# Tuning an antibody Fv against a Rhodanobacter TlpA protein

The target was a TlpA disulfide reductase family protein from Rhodanobacter, and the binder an antibody Fv.

Target sequence: MLAAAVGGYVQHRLQNVTAAPDDSVMASSVIGQPLPALSLPDLDGKLHRLSDYRGHRVLINFWASWCLPCLQEMPALVKVQQNFGDHGPIVVGIAMDEPVHVRAFLAVHPVNYPILVGKRDAPSTSLILGNRRQNLPYSVLVGDDGRILATHEGAMTLEQMASWLSP

Starting binder: VH: QVQLQETGGGLVQPGASMKLSCKASGFTFSVSLIYWVRQRPGQGLEWVAWILVPDGDTDYNDKVKGRATITRDTSSNTAYLQMSSLTSEDTAVYYCARELFGDDYWGQGTTVTVSS VL: DIVLTQTPLTLPVSPGQRATISCRASQSVTKKGINYLQWYQQKPGQPPKLLVYWGSKLQSGVPARFSGSGSGTDFTLTIHPVEPEDFATYFCQQDLNNRYTFGGGTKLEIK

Predicted structure:
């Protein structure tokens, strides 16, 4: 009685937990969801809540100073932010990099949008926002209501950025 | 291939109105910023107006504010510059342009002549 | 609006020489470390062509003999060596706060 019943129960539980994670479930779990409650420091160490950007369409750009495709797309991010001005959509850069390296890069290659420092420990900030492969660059579109509307792996063109940020 | 084609220039009388067209192709017009710059004969460049196509936001050089209107029609990929109360100081080549990162795109211009 | 003053108005040079063109803004065109200043070349009967953006960044396809420098209110375009195709009019332009103004132009002439 005891061994057979215990074995059957354990077998049912093991069968239920052997299902591999579904990549489509991870993708759908971020798109349409509210942006997670995240607070990240800027380069001066001041904390910023990502929810403080509600009311704006937001392009979140995950990058690093060692990531060549990230650096190649950053001039386009500056230009699209300039075109929309102070009252329109906002670009936010989240550096997946050491603050000292970020400061050194930005001293030579300045940007006109906020830069925050992400967490690289597991789970990384980009992973929390759906970057399953953890490759850079990685971009997230957030609607003015704070919901994730889209994600993009790899570099974006200025036209793709402008399309994302257009009402 | 990116193209901007201005039309609507020609000879106009003082006090009249004009409407210039900027037909765009080869890029996504609906997300672009389109602007007009004019150049009087033998003179420098002067910004006239811009329109941010996605939301319709505009701005104007103070010299033309109140008598200039820039508009867009996303169904025809066309921006328009309308100006009223023309004077001889409005005689110029009018260029439309789109700033695209990596390449700056200007049309060939359309000439407006305001003559008495 | 920001007034851009170019000097000289006319610059005679011979091919092979250095040409230096100055642009001074009535107020700073630098914001958050970005110089909102461009240089354009214009030949007769043609639209302007962008050479330099953000004060010093060379537009794609522009020869390395063109260079821009400066920040704040004072900017310089340098052409070295001057080639025969470089004889044209050069304009600086600023786009700070999306209100565009141009300098009066510098005509680069063959000596």
């Amino acid at each position: 009685m005891l061994a057979a019943a215990v074995g059957g129960y354990v077998q049912h539980r093991l069968q239920n937990v052997t299902a591999a994670p579904d990549d489509s479930v991870m993708a759908s779990s971020v798109i349409g969801q509210p942006l997670p409650a995240l607070s990240l420091p800027d380069l001066d160490g001041k904390l910023h809540r990502l929810s403080d950007y509600r009311g704006h369409r937001v392009l979140i750009n995950f990058w690093a100073s060692w990531c060549l495709p990230c650096l190649q797309e950053m001039p386009a991010l500056v230009k699209v932010q300039q075109n929309f001005g102070d009252h329109g959509p906002i670009v936010v850069g989240i550096a997946m990099d050491e603050p000292v390296h970020v400061r050194a890069f930005l001293a030579v290659h300045p940007v006109n949008y906020p830069i925050l420092v992400g967490k690289r420990d597991a789970p990384s900030t980009s992973l929390i926002l759906g970057n399953r492969r953890q490759n850079l660059p990685y971009s997230v579109l957030v609607g003015d209501d704070g919901r994730i509307l889209a994600t993009h792996e790899g570099a974006m063109t200025l036209e793709q950025m402008a399309s994302w940020l257009s009402p | 291939q990116v193209q901007l084609q201005e039309t609507g220039g020609g000879l106009v009388q003082p006090g009249a109105s004009m409407k210039l067209s900027c037909k765009a192709s080869g890029f996504t017009f609906s997300v672009s910023l389109i602007y007009w710059v004019r150049q009087r004969p033998g003179q420098g460049l002067e910004w006239v107006a811009w329109i941010l196509v996605p939301d319709g936001d505009t701005d104007y050089n103070d010299k033309v504010k109140g008598r200039a209107t820039i508009t867009r029609d996303t169904s025809s990929n066309t921006a328009y510059l309308q100006m009223s109360s023309l004077t001889s100081e409005d005689t110029a080549v009018y260029y439309c342009a789109r700033e695209l990162f990596g390449d700056d795109y200007w049309g060939q211009g359309t000439t407006v002549t305001v003559s008495s | 609006d920001i007034v851009l003053t170019q000097t000289p108005l006319t610059l005679p040079v011979s091919p092979g020489q250095r040409a230096t063109i100055s642009c001074r803004a009535s107020q700073s065109v630098t914001k958050k470390g970005i110089n909102y200043l461009q240089w354009y070349q214009q030949k007769p009967g043609q639209p302007p062509k962008l050479l330099v953006y953000w004060g010093s960044k060379l537009q794609s396809g522009v020869p390395a003999r063109f260079s821009g420098s400066g920040s704040g209110t004072d900017f310089t375009l340098t052409i070295h060596p001057v080639e025969p195709e470089d004889f044209a009019t050069y304009f600086c332009q600023q786009d700070l706060n999306n209100r565009y103004t141009f300098g009066g132009g510098t005509k680069l002439e063959i000596k």

The site spanned a helical stretch from Pro75 to Phe84, a loop around Pro110 to Asn112, and the end of the chain from Leu158 to Pro167. Binder residues carry H: (heavy) or L: (light), target residues have no prefix, and numbering is sequential along each chain. All structures and binding changes here were computed, not observed in experiments.

## 1. H:V31T + L:I34Y

The takeaway for H:V31T + L:I34Y was that predicted binding held steady, though in a different pose. H:Val31 had rested against Ala162 and Ser163, whereas the threonine met Leu71 and Gln72. L:Ile34 had spanned Val78, Pro110, Val111 and Asn112, of which the tyrosine kept only Asn112. The starting design remained the running best.

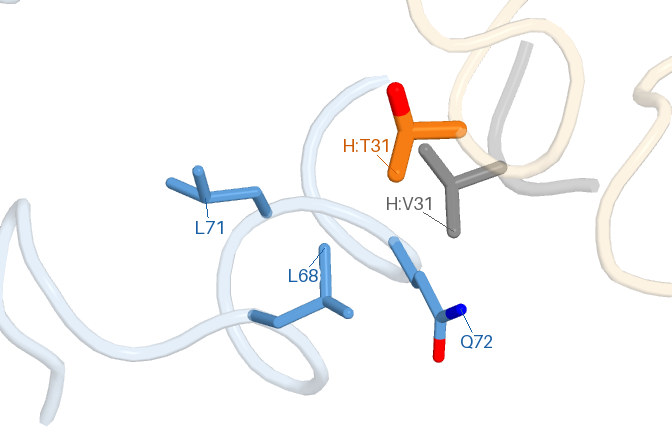
H:V31T near Leu68, Leu71 and Gln72, with the old binder laid onto the new pose (old side chain gray, new orange, target blue). These views use one predicted model apiece and draw its polar contacts as dashes; only those that persist from model to model count as bonds in the text.

## 2. H:L52F + H:E99D

Predicted binding after H:L52F + H:E99D was better than that of the running best. In CDR-H2, leucine had touched Phe84, and the larger aromatic ring reached Asn83 too. In CDR-H3, the shorter aspartate gave up the glutamate's salt bridge to Lys79 and only grazed Asn83, which H:Leu33 no longer leaned on. This mutant alone could not apportion credit, and both mutations were carried forward.

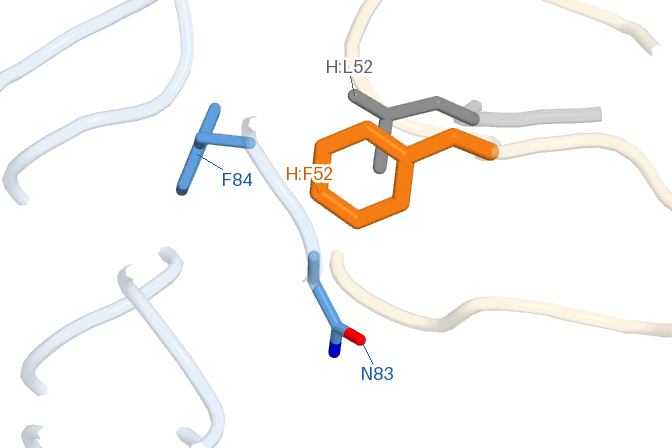
H:L52F beside Asn83 and Phe84.

## 3. H:F52I

Grafting H:F52I onto the running best greatly loosened its predicted grip. The phenylalanine had covered Asn83 and Phe84, but with isoleucine no reliable pose emerged. A shorter, branched side chain probably could not replace the ring's broad face.

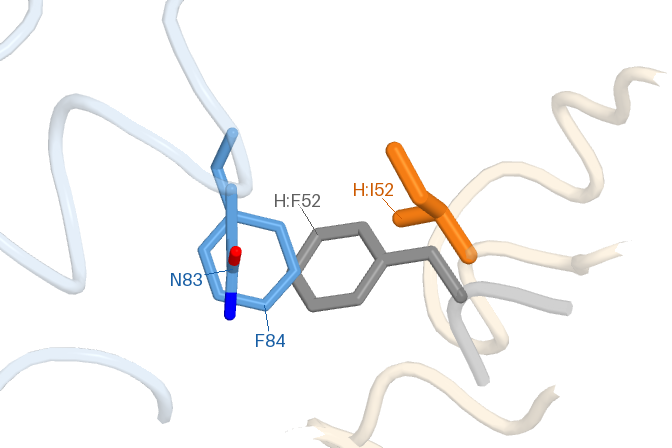
H:F52I with Asn83 and Phe84.

## 4. L:D95S

Modelled with the target, the L:D95S mutant seemed a much weaker binder. L:Asp95, in CDR-L3, had hydrogen-bonded to Gln82, while the serine version could not be placed with confidence. Serine can hydrogen-bond too, so the carboxylate's reach or charge may have mattered.

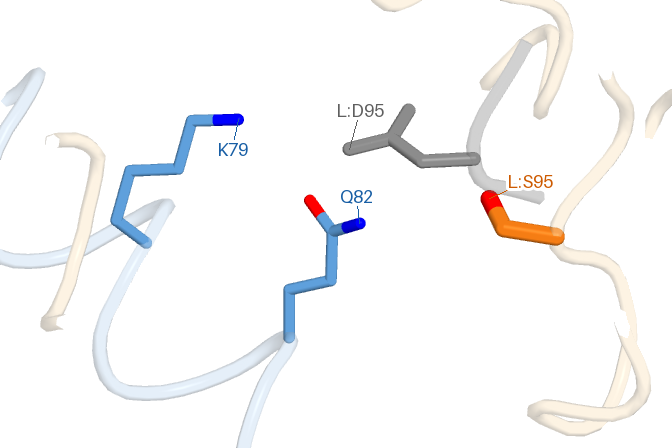
L:D95S with Lys79 and Gln82.

## 5. H:D57S

Following H:D57S, the complex was predicted to be more stable. Neither aspartate nor serine at this CDR-H2 position touched the target consistently, although H:Thr28 gained a hydrogen bond to Glu159. Any benefit was presumably indirect, perhaps through loop shape or reduced negative charge. This mutant became the running best.

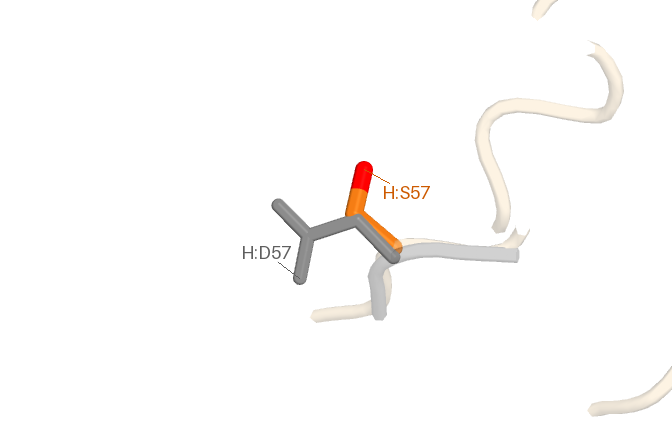
H:D57S, with no target residue close enough to draw.

## 6. H:F52L

For H:F52L, the verdict was that predicted binding deteriorated. Leucine still touched Asn83 and Phe84, but H:Val31 lost contact with Glu159. This reversal isolated part of the second mutant and supported a contribution from the phenylalanine, probably through a closer fit against Phe84.

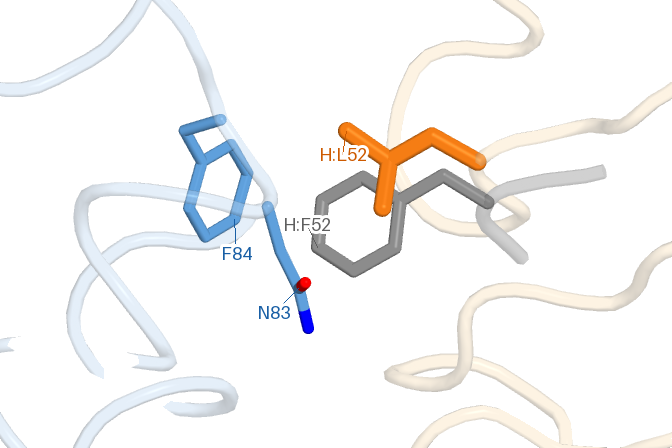
H:F52L next to Asn83 and Phe84.

## 7. H:F52M + L:D95F

Computed binding after H:F52M + L:D95F was far worse than that of the running best, and the binder moved. Position H:52 traded Asn83 and Phe84 for Ala37, Leu38 and Ser39. L:Asp95 had bonded to Gln82 and, in this comparison, formed a salt bridge with Lys79; the phenylalanine lay against Arg49 instead. Either mutation could have driven the shift.

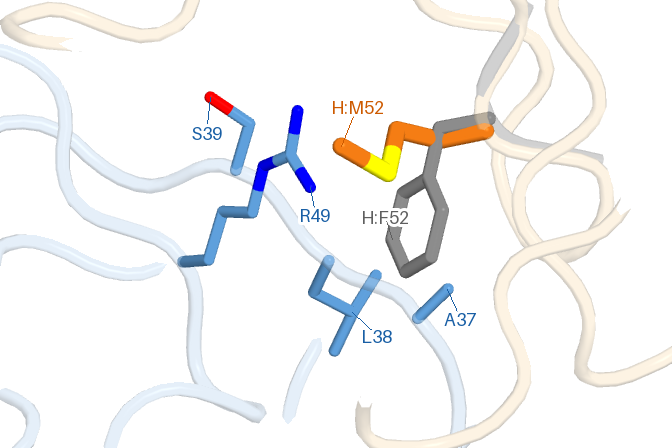
H:F52M with Ala37, Leu38, Ser39 and Arg49, the old binder laid onto the new pose.

## 8. H:V31R

Adding H:V31R to the running best sharply weakened its modelled hold. The CDR-H1 valine had nestled against Glu159, Ala162 and Ser163, whereas arginine left the pose uncertain. Despite the chance of pairing with Glu159, its long side chain may have been too bulky here.

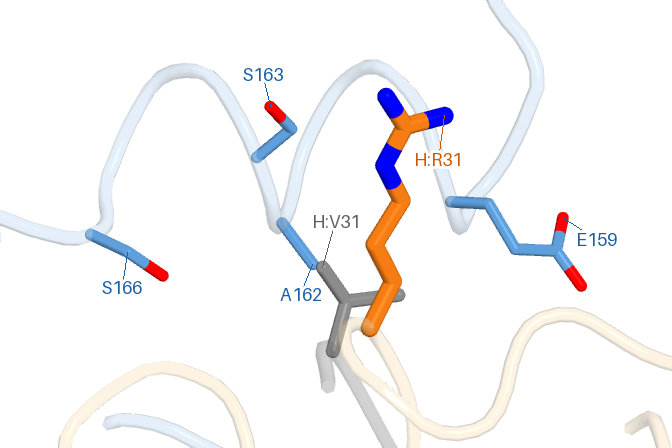
H:V31R with Glu159, Ala162, Ser163 and Ser166.

## 9. H:F27Y + L:I34R

The H:F27Y + L:I34R mutant appeared, in the model, to bind much more weakly. H:Phe27 had only brushed Glu159, while L:Ile34 had lain across Val78, Pro110, Val111 and Asn112. No dependable pose remained. Putting a charge on that largely nonpolar patch was a plausible cause, but the mutations were not separated.

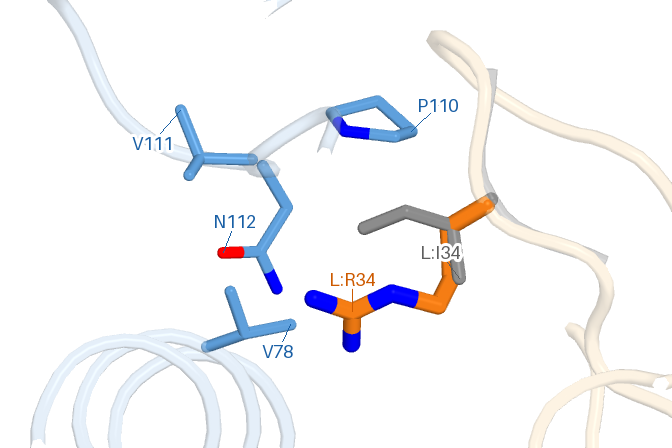
L:I34R with Val78, Pro110, Val111 and Asn112, the mutant laid onto the earlier design's pose.

## 10. H:L33Y

Following H:L33Y, the predicted complex was far less stable. Leucine had skimmed Asn83, and tyrosine pressed against it more fully, while L:Tyr36 gained a hydrogen bond to Asn112. However, H:Phe52 lost its own contact with Asn83, suggesting that the new ring crowded a useful neighbour.

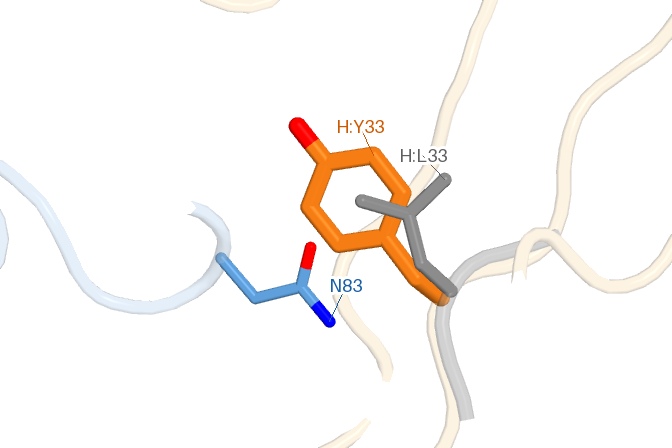
H:L33Y beside Asn83.

## 11. H:F52T

The upshot of H:F52T was that predicted binding fell steeply. The ring's contacts with Asn83 and Phe84 gave way to an unresolved pose. Small, polar threonine, like the other replacements here, probably lacked the flat surface that suited Phe84.

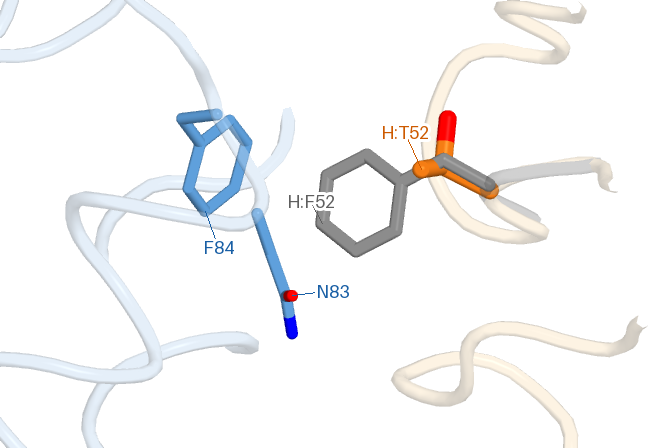
H:F52T with Asn83 and Phe84, the mutant laid onto the earlier design's pose.

## 12. H:L100Y

Expected binding after H:L100Y was on par with that of the running best. Leucine and tyrosine both rested on Leu158, so this CDR-H3 position apparently had room for either. The mutation was not kept.

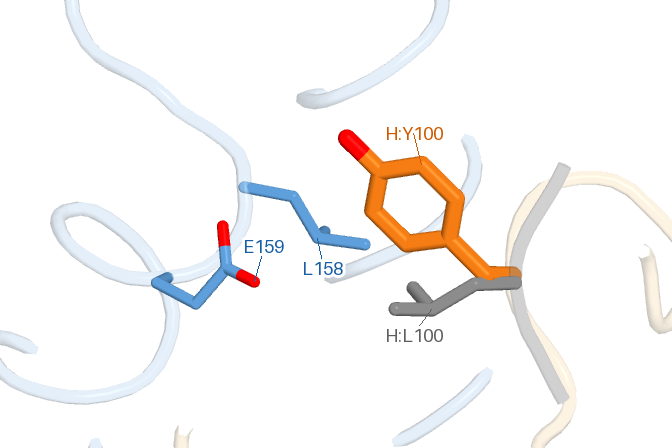
H:L100Y near Leu158 and Glu159.

## 13. H:P54G

Introducing H:P54G loosened the predicted grip considerably. Proline had sat against Phe84 and Ser166, while glycine merely grazed Ser166. L:Asn98 lost a hydrogen bond to Gln82, and new ones from L:Tyr36 to Asn112 and the L:Asp95 backbone to Gln82 did not compensate. Proline likely supplied both nonpolar surface and rigidity to CDR-H2.

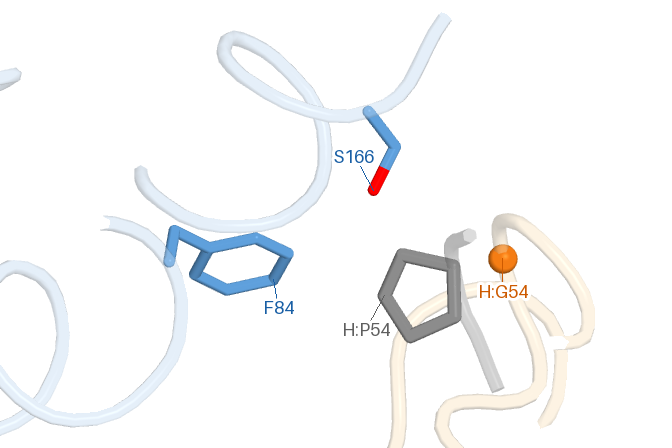
H:P54G with Phe84 and Ser166.

## 14. H:D55T

In the modelled complex, the H:D55T mutant looked like a stronger binder. Aspartate had touched Pro167, whereas threonine joined H:Phe52 and H:Pro54 against Phe84. An uncharged side chain with a methyl group plausibly suited that aromatic surface better. This mutant became the running best.

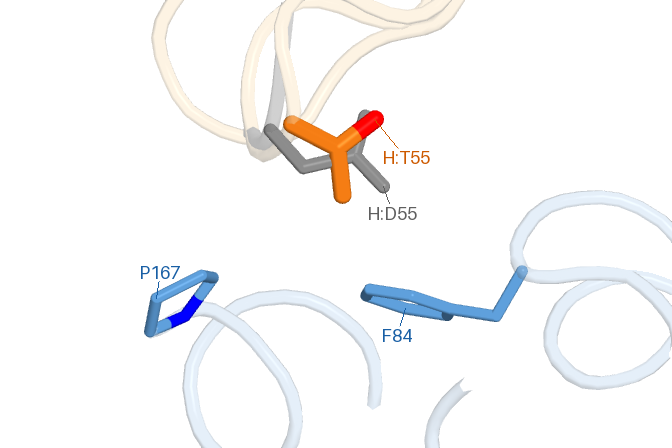
H:D55T with Phe84 and Pro167.

## 15. L:D95L

Following L:D95L, the computed complex was much less stable. Aspartate's hydrogen bond to Gln82 was replaced by one from the leucine backbone. L:Ile34 picked up Val78, but H:Arg98 lost its salt bridge to Glu159. As with serine, the missing carboxylate near Lys79 and Gln82 was a likely cause.

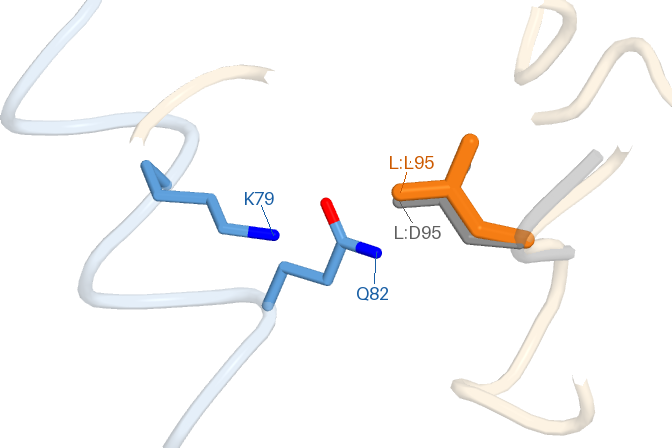
L:D95L near Lys79 and Gln82.

## 16. H:R98Q

The takeaway for H:R98Q was that predicted binding stayed about level. The CDR-H3 arginine's salt bridge to Glu159 vanished, and glutamine found no lasting partner, while H:Phe101 gained contact with Leu158. Either the bridge contributed little or the new contact offset its loss. Arginine was retained.

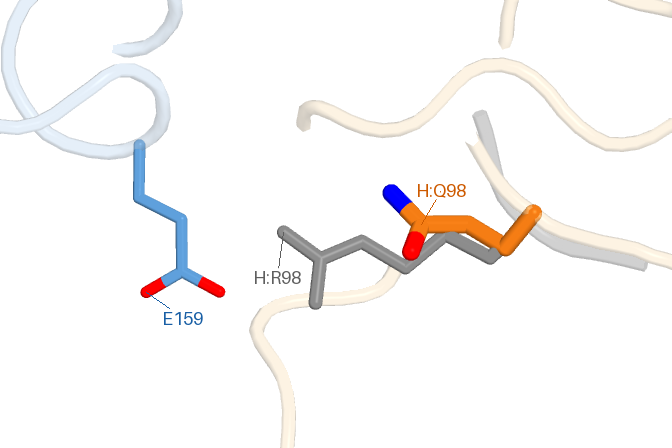
H:R98Q near Glu159.

## The best design and what the target wanted

The best design was mutant 14, carrying H:L52F + H:D55T + H:D57S + H:E99D. It was predicted to bind far better than the start, with a confidently modelled interface.

Final binder: VH: QVQLQETGGGLVQPGASMKLSCKASGFTFSVSLIYWVRQRPGQGLEWVAWIFVPTGSTDYNDKVKGRATITRDTSSNTAYLQMSSLTSEDTAVYYCARDLFGDDYWGQGTTVTVSS VL: DIVLTQTPLTLPVSPGQRATISCRASQSVTKKGINYLQWYQQKPGQPPKLLVYWGSKLQSGVPARFSGSGSGTDFTLTIHPVEPEDFATYFCQQDLNNRYTFGGGTKLEIK

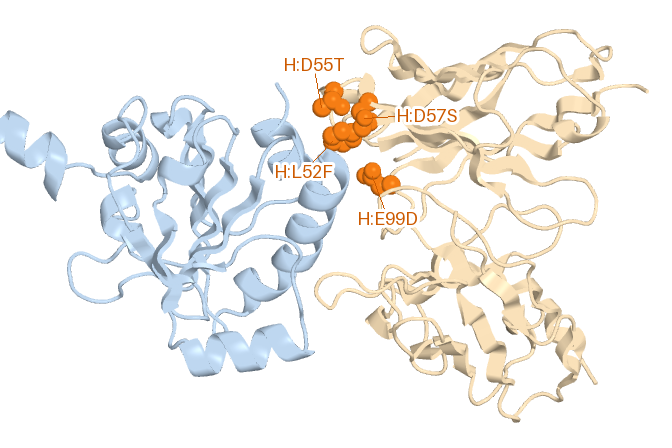
The whole final complex, with the target pale blue, the binder pale orange and the side chains that differ from the start as orange spheres.

Above all, the predictions favored surrounding Phe84 with CDR-H2: phenylalanine at H:52, proline at H:54 and threonine at H:55. Serine was preferred to aspartate at H:57, for reasons the contacts left unclear.

On the light chain, they favored aspartate at L:95, which engaged Gln82 alongside L:Tyr36 and L:Asn98. Nonpolar L:Ile34 covered the Pro110 loop, although its value was never tested alone. In CDR-H3, tyrosine at H:100 and glutamine at H:98 were each tolerated without gain.

The predictions argued against replacing the H:52 ring with smaller side chains, putting glycine at H:54, removing the L:95 carboxylate, or swapping compact H:Val31 and H:Leu33 for bulky arginine and tyrosine, respectively.